The target is a tetratricopeptide TPR_1 repeat-containing protein from Nostocales.

Target sequence: MHQLAGIYANKGEVDEAIALFNQSLEITERIGNVQGKAGTLHCLGYIYANKGEVNQAIALYNQSLEITQCIGDVRTQAMTLRRLGDLAEQQGEYTKAISYLQPALEILQRLQSPDAESVRASLDRVMGNS

Starting antibody Fv, numbered sequentially along each chain: VH: QVQLQESGPGLVKPSETLSLTCTVSGFSLSSYFVHWVRQAPGKGLEWLGVILDGGSAYYNTPFTSRLTISVDTSKNQFSLKLSSVTAADTAVYYCARNDFGEGLHWGQGTLVTVSS VL: EIVLTQSPDFQSVTPKEKVTITCRASQSVVFFLHWYQQKPDQSPKLLIKHADELASGIPSRFSGSGSGTDFTLTINSLEAEDAATYYCQQSFSSPWTFGQGTKLEIK

Predicted starting complex, target first:
Amino acid sequence: MHQLAGIYANKGEVDEAIALFNQSLEITERIGNVQGKAGTLHCLGYIYANKGEVNQAIALYNQSLEITQCIGDVRTQAMTLRRLGDLAEQQGEYTKAISYLQPALEILQRLQSPDAESVRASLDRVMGNS
Amino acid sequence: QVQLQESGPGLVKPSETLSLTCTVSGFSLSSYFVHWVRQAPGKGLEWLGVILDGGSAYYNTPFTSRLTISVDTSKNQFSLKLSSVTAADTAVYYCARNDFGEGLHWGQGTLVTVSS
Amino acid sequence: EIVLTQSPDFQSVTPKEKVTITCRASQSVVFFLHWYQQKPDQSPKLLIKHADELASGIPSRFSGSGSGTDFTLTINSLEAEDAATYYCQQSFSSPWTFGQGTKLEIK
């Protein structure tokens, strides 16, 4: 479900992607898959951020973080912190962006994730503009 | 609005199991977390654990061997069981519901005294 | 786990005074730091969420600031009804933890 909805978002079919992620959210709630729910909320947040709906994106990301921070899903947590950092940079809130991106980078480096490189680039960019 | 009510015996003997129920009402189309927090008389707040809407429970480290948090979704009832209690477990016990990003909505609390 | 240390533990204060309470985290909690007020014989009540967001219905004399490891709750002009115990709480990492509390009393 998540991969298919992600493909639609990448192809610019935003409304269809939202519908698929909402279906996934319903399923994860019905069967009690809390880690899947956190991933779905993250993806919805990303879609709404790309639509320019900043407040909705932040709300969805924070819902995902509440789950991941409770259950110890550090990978999803780091990716969501990265997204909040990018969004804060987009809003010109550079101190806030650094505060999100630094912990995200630390987690991703510890996990040896390839996503650490893109977070480092974002952090360098934000620190150069602040 | 969200309403929470803790209930259970006010007195528990040492070495026995403390058992509490939290009934949640006035709520909610979406997922929620229920947290348990306690406060010894004259002391601060201590987080005990949380149960997520799928029934998965997560516990504060000192309580992992003694604490069980569970849910009966048919009754909207959340339960806490703390085994092998001592006088140090005397406290007001709160349940609190989190609706994602809006902070905690606390019950009124119930005092449990552990005494011979 | 993340330890939250509040300062001061206790303060006797005069109405209209500006009051500052600090909370220091043992490691970064980013902005996932919240403040609660607890009056005698009552449940805690949310004042500030995410370091600086005033909760609904909370008077504007309350404010919060900080990020990372250092946070501050400010009561700009103390009212008698603000006599209470104040707790910081972090939600960044499980287990969730509270500061030890700061008790404010009116002189």

Every structure and binding effect described here is a computed prediction rather than a laboratory measurement.

The first mutant carries light-chain F32->H. The starting antibody cannot be placed reliably on the target, so what F32 touches is unknown. The mutant comes out behind in the prediction. Its placement is uncertain too, leaving no contacts to explain the difference, and the starting design remains the baseline.

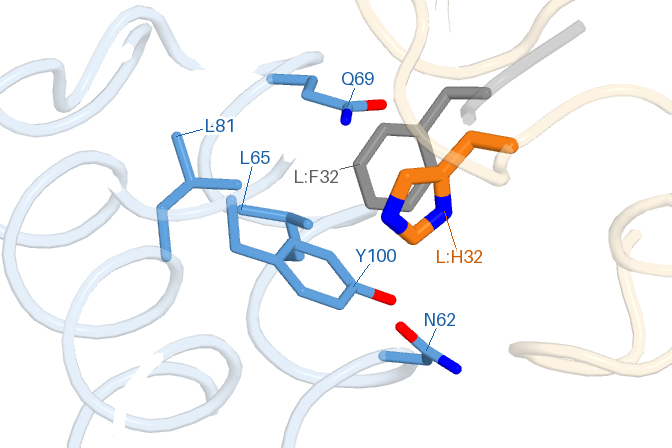
Light-chain F32->H, with the old side chain in gray, the new one in orange, and target N62, L65, Q69, L81 and Y100 in blue. Each close-up shows one of several predicted models, with close polar atoms joined by dashes; the text goes by what most predictions agree on, which may be fewer bonds.

Next is light-chain W96->R in CDR-L3, again with no dependable contacts for the old residue. This mutant is expected to be a stronger binder and becomes the baseline. The arginine forms a salt bridge with target E66. Meeting that acid with a flexible, positive side chain instead of a bulky ring probably helps the antibody settle into place.

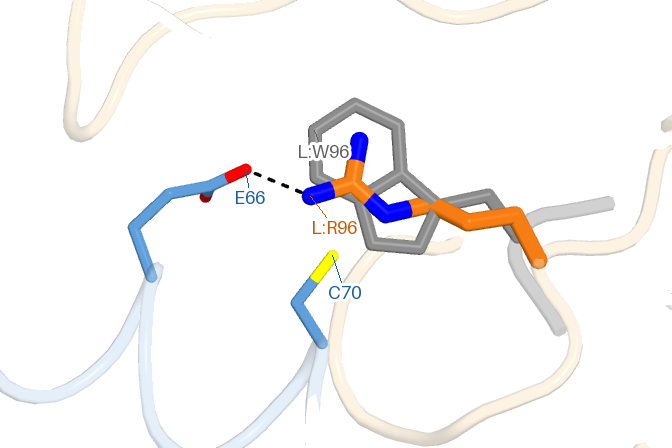
Light-chain W96->R beside target E66 and C70.

Heavy-chain N98->D and light-chain F32->W arrive together. In the baseline, N98 hydrogen-bonds to target E66, and F32 rests against target L65. The pair is predicted to be very harmful and is dropped. The complex no longer has a well-defined arrangement, and this mutant alone cannot tell us which edit is responsible.

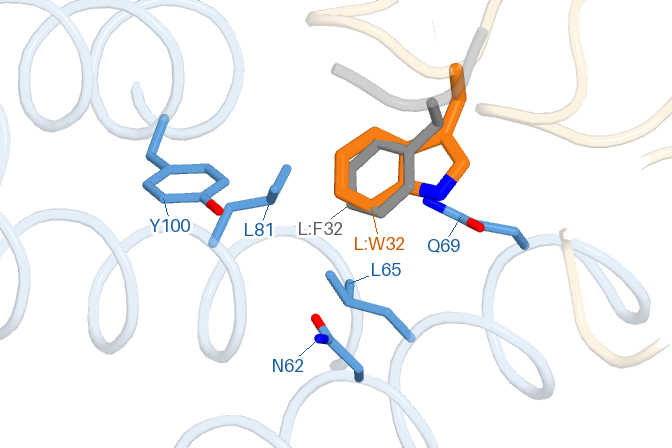
Light-chain F32->W among target N62, L65, Q69, L81 and Y100.

Light-chain A55->E puts an acid at a CDR-L2 position that has no lasting contact with the target. The prediction is essentially unchanged, so the baseline keeps alanine. The glutamate finds no partner either, which likely explains the indifference, although a hydrogen bond from heavy-chain S31 to target K37 disappears.

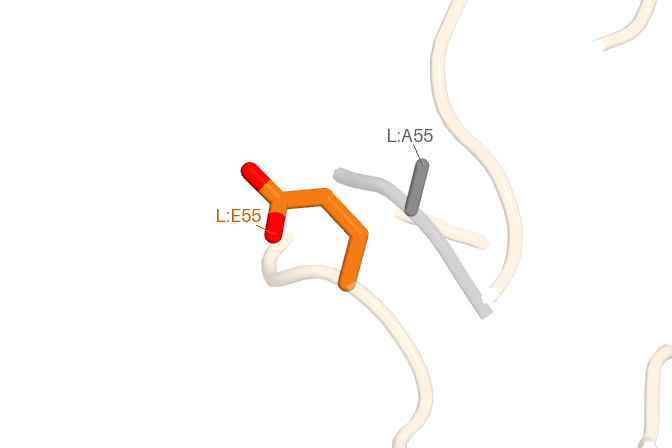
Light-chain A55->E, with no target residue near enough to draw.

Now heavy-chain N98->D is made alone, changing the CDR-H3 amide that hydrogen-bonds to target E66. The mutant is expected to be a much weaker binder and is discarded. It has no trustworthy placement on the target. Aspartate is nearly the same shape as asparagine, but it lacks the hydrogen-bond donor and would probably repel E66. This edit is enough to account for the double mutant's result, leaving the effect of light-chain F32->W unknown.

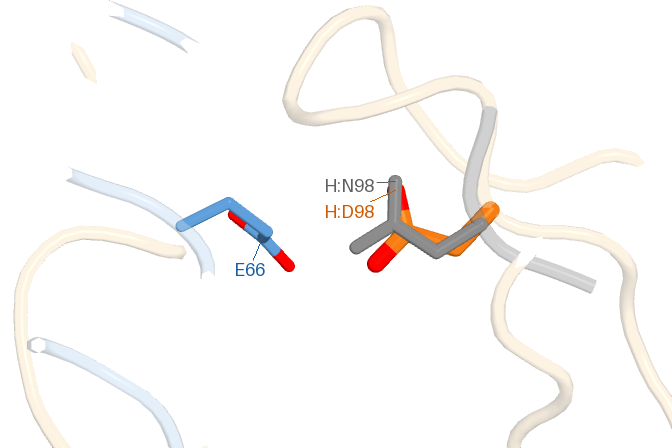
Heavy-chain N98->D next to target E66.

Light-chain S91->T adds a methyl group to a CDR-L3 residue that just grazes target Q69. It comes out ahead in the prediction and is carried forward. Threonine itself only brushes target E66 and Q69, but contacts shift elsewhere. Heavy-chain F33 meets target V34, light-chain H50 meets target N62, and heavy-chain S31 now reaches target K37 through a backbone hydrogen bond. Meanwhile, heavy-chain Y58 leaves target I71 and light-chain F92 leaves target L81. The benefit may come from reseating the loops.

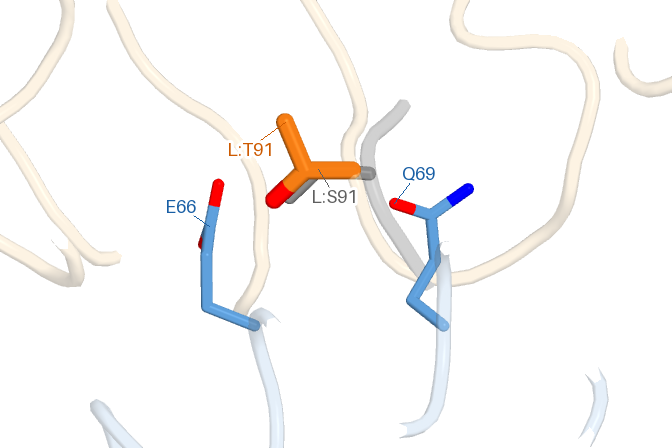
Light-chain S91->T near target E66 and Q69.

In CDR-H2, heavy-chain G54->M gives a long side chain to a position that lightly touches target G32 and V34. The edit is predicted to be harmful, and glycine stays. Methionine lies against target E29, G32 and V34, and nearby heavy-chain residues gain packing with target C70 and I71. However, heavy-chain S31, F33 and F100 lose their respective contacts with target K37, V34 and I67. Making room for methionine seems to cost more than it returns.

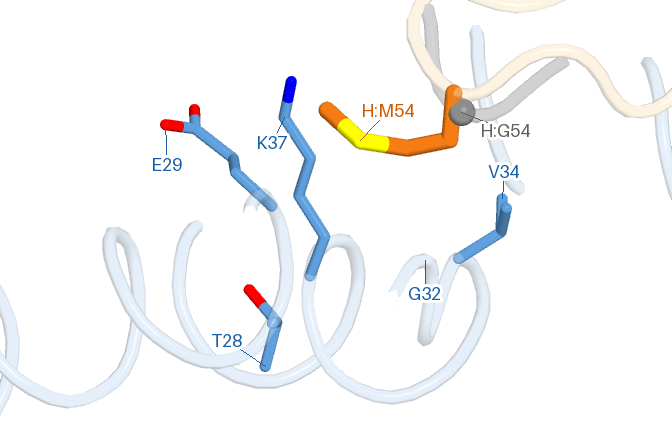
Heavy-chain G54->M near target E29, G32, V34 and K37, with the old binder overlaid on the new pose.

Light-chain F31->W enlarges a CDR-L1 ring that sits against target K96, S99 and Y100. A weaker binder is expected, so the baseline holds. Tryptophan touches the same residues, while the heavy chain loses the same contacts as in the previous mutant. Although packing returns at target I71 and L81, the larger ring may nudge the antibody into a poorer overall fit.

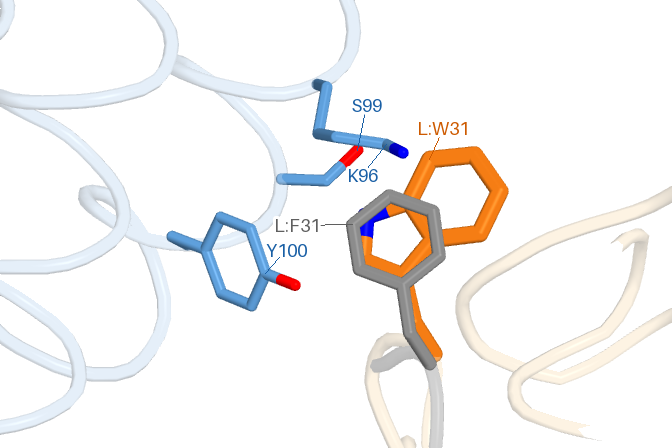
Light-chain F31->W against target K96, S99 and Y100.

Heavy-chain L52->I moves the branch point of a CDR-H2 side chain in contact with target V34. This edit is predicted to be helpful and joins the baseline. Isoleucine keeps that contact, heavy-chain D53 now also meets V34, and heavy-chain Y58 returns to target I71. With size and hydrophobicity nearly constant, the likely gain is a shape that lets its neighbors close in on this nonpolar patch.

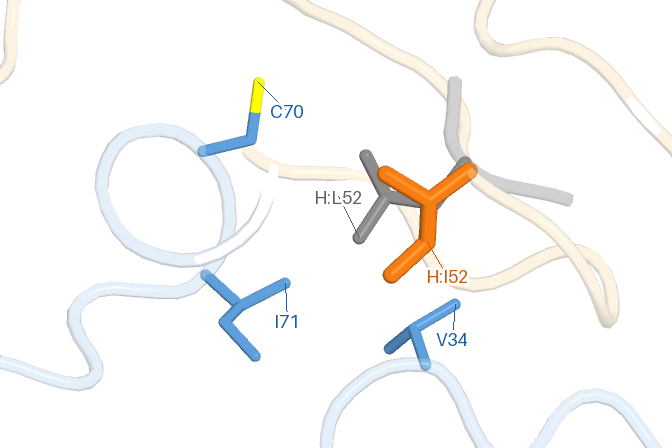
Heavy-chain L52->I with target V34, C70 and I71.

Light-chain R96->W restores the original residue, replacing an arginine that forms a salt bridge with target E66 and both hydrogen-bonds to and leans on target Q69. The reversion comes out behind in the prediction and is not kept. Tryptophan only skims target E66 and C70. A large, rigid ring appears to be a poor substitute in these polar surroundings.

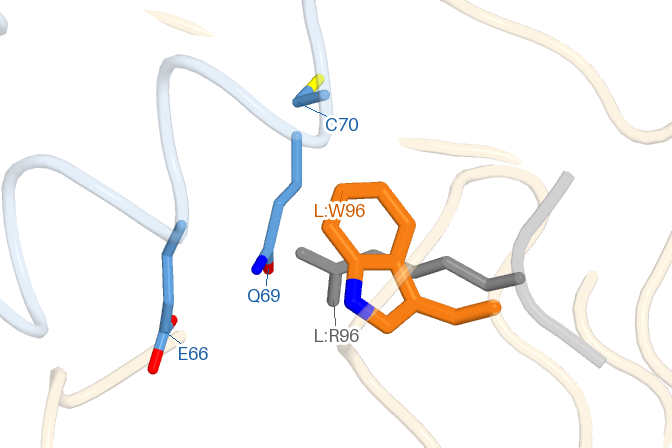
Light-chain R96->W beside target E66, Q69 and C70.

Light-chain F31->N exchanges the ring lying on target K96, S99 and Y100 for a small amide. It is predicted to be harmless but no improvement, so phenylalanine remains. Asparagine touches target Y100 and hydrogen-bonds to it, and light-chain F32 reaches that tyrosine too. These gains plausibly offset the lost packing.

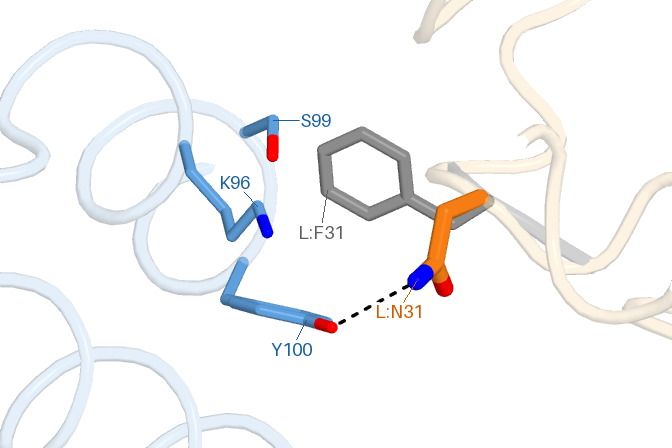
Light-chain F31->N near target K96, S99 and Y100.

Next door, light-chain V30->I lengthens a side chain nestled against target Y100 and P103. The mutant is expected to be a weaker binder and is set aside. Isoleucine keeps both partners and adds target L81 and S99, while light-chain F32 gains target Y100. The contacts do not explain this result, a reminder that touching more is not necessarily fitting better.

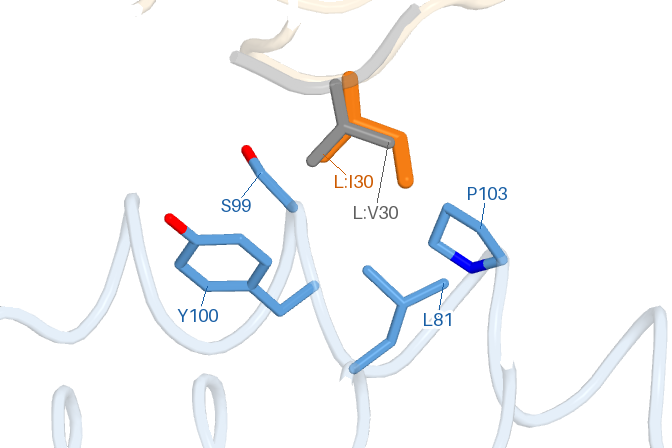
Light-chain V30->I among target L81, S99, Y100 and P103.

Light-chain F32->S removes the ring that covers target L65 and L81. Mutant and baseline come out about level in the prediction, and the baseline is retained. Serine makes no persistent contact, but light-chain S67 gains a hydrogen bond to target S99. Either that compensates or the ring contributes less than its packing suggests.

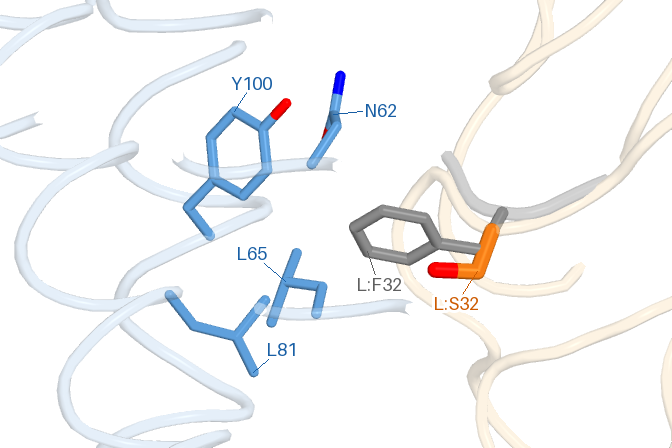
Light-chain F32->S with target N62, L65, L81 and Y100.

Heavy-chain V50->I extends a CDR-H2 residue that only just reaches target C70. The edit is predicted to be strongly harmful, so valine stays. Isoleucine makes fuller contact with C70, while heavy-chain F33 loses target V34. Crowding is a possible cause, though these modest changes do not explain so large a drop.

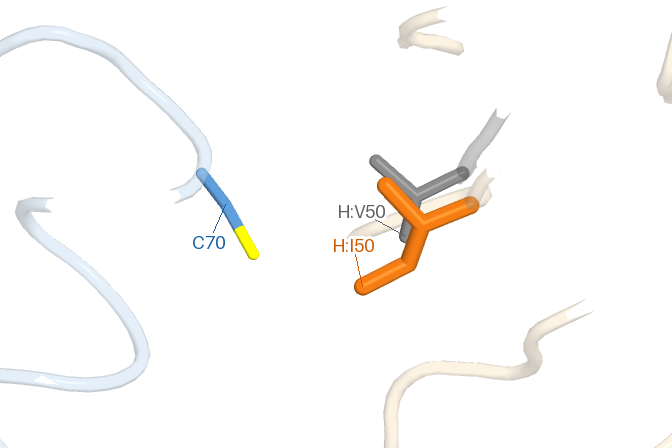
Heavy-chain V50->I next to target C70.

Heavy-chain F100->M is paired with light-chain R96->Q. In the baseline, F100 lies across target Q63, E66 and I67, and R96 holds its salt bridge to target E66 and hydrogen bond to target Q69. The pair comes out ahead in the prediction and becomes the baseline. Methionine keeps target Q63 and I67, glutamine merely grazes target C70, and heavy-chain F33 now meets target E66. Heavy-chain F33 and D53 both let go of target V34. Repacking around E66 may outweigh the lost salt bridge, but neither edit can be credited separately.

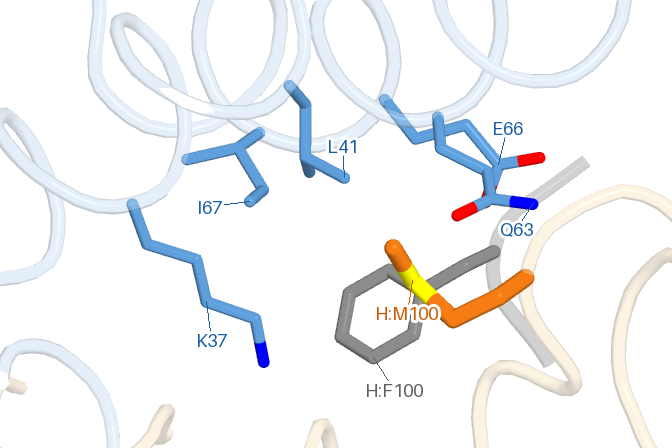
Heavy-chain F100->M among target K37, L41, Q63, E66 and I67.

That mutant is the best design overall and is expected to be a much stronger binder than the start, with a confidently modelled interface. It differs from the starting antibody by heavy-chain L52->I and F100->M and light-chain S91->T and W96->Q.

Final sequence: VH: QVQLQESGPGLVKPSETLSLTCTVSGFSLSSYFVHWVRQAPGKGLEWLGVIIDGGSAYYNTPFTSRLTISVDTSKNQFSLKLSSVTAADTAVYYCARNDMGEGLHWGQGTLVTVSS VL: EIVLTQSPDFQSVTPKEKVTITCRASQSVVFFLHWYQQKPDQSPKLLIKHADELASGIPSRFSGSGSGTDFTLTINSLEAEDAATYYCQQTFSSPQTFGQGTKLEIK

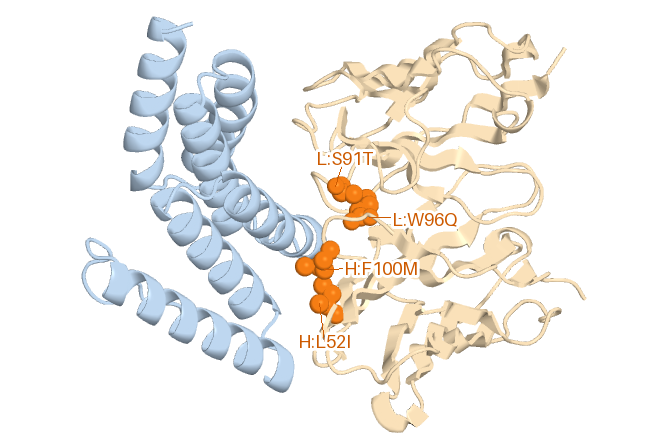
The final complex, with the target in pale blue, the antibody in pale orange, and side chains that differ from the start as orange spheres.

The predictions favor a binder that satisfies target E66. Heavy-chain N98 and the backbone of heavy-chain G101 hydrogen-bond to it, and position 98 should keep its neutral amide rather than take an acid. Nearby, light-chain 91 prefers threonine to serine. Light-chain 96 does better with arginine than tryptophan, yet the charge is dispensable when glutamine is paired with methionine at heavy-chain 100.

Around that polar center, the predictions favor closely fitted hydrophobic side chains. Heavy-chain F33, V50, I52, Y58 and M100 cover target V34, I67, C70 and I71, while heavy-chain S31 and D53 offer polar partners to target K37. Light-chain V30, F31, F32 and F92 cover the surface around target L65, L81, Y100 and P103, although light-chain 31 tolerates asparagine and 32 tolerates serine.

Besides an acid facing target E66, the main thing to avoid is added bulk at heavy-chain 50 and 54 or light-chain 30 and 31. Each enlargement tried there is predicted to weaken binding, even when the new side chain touches more of the target.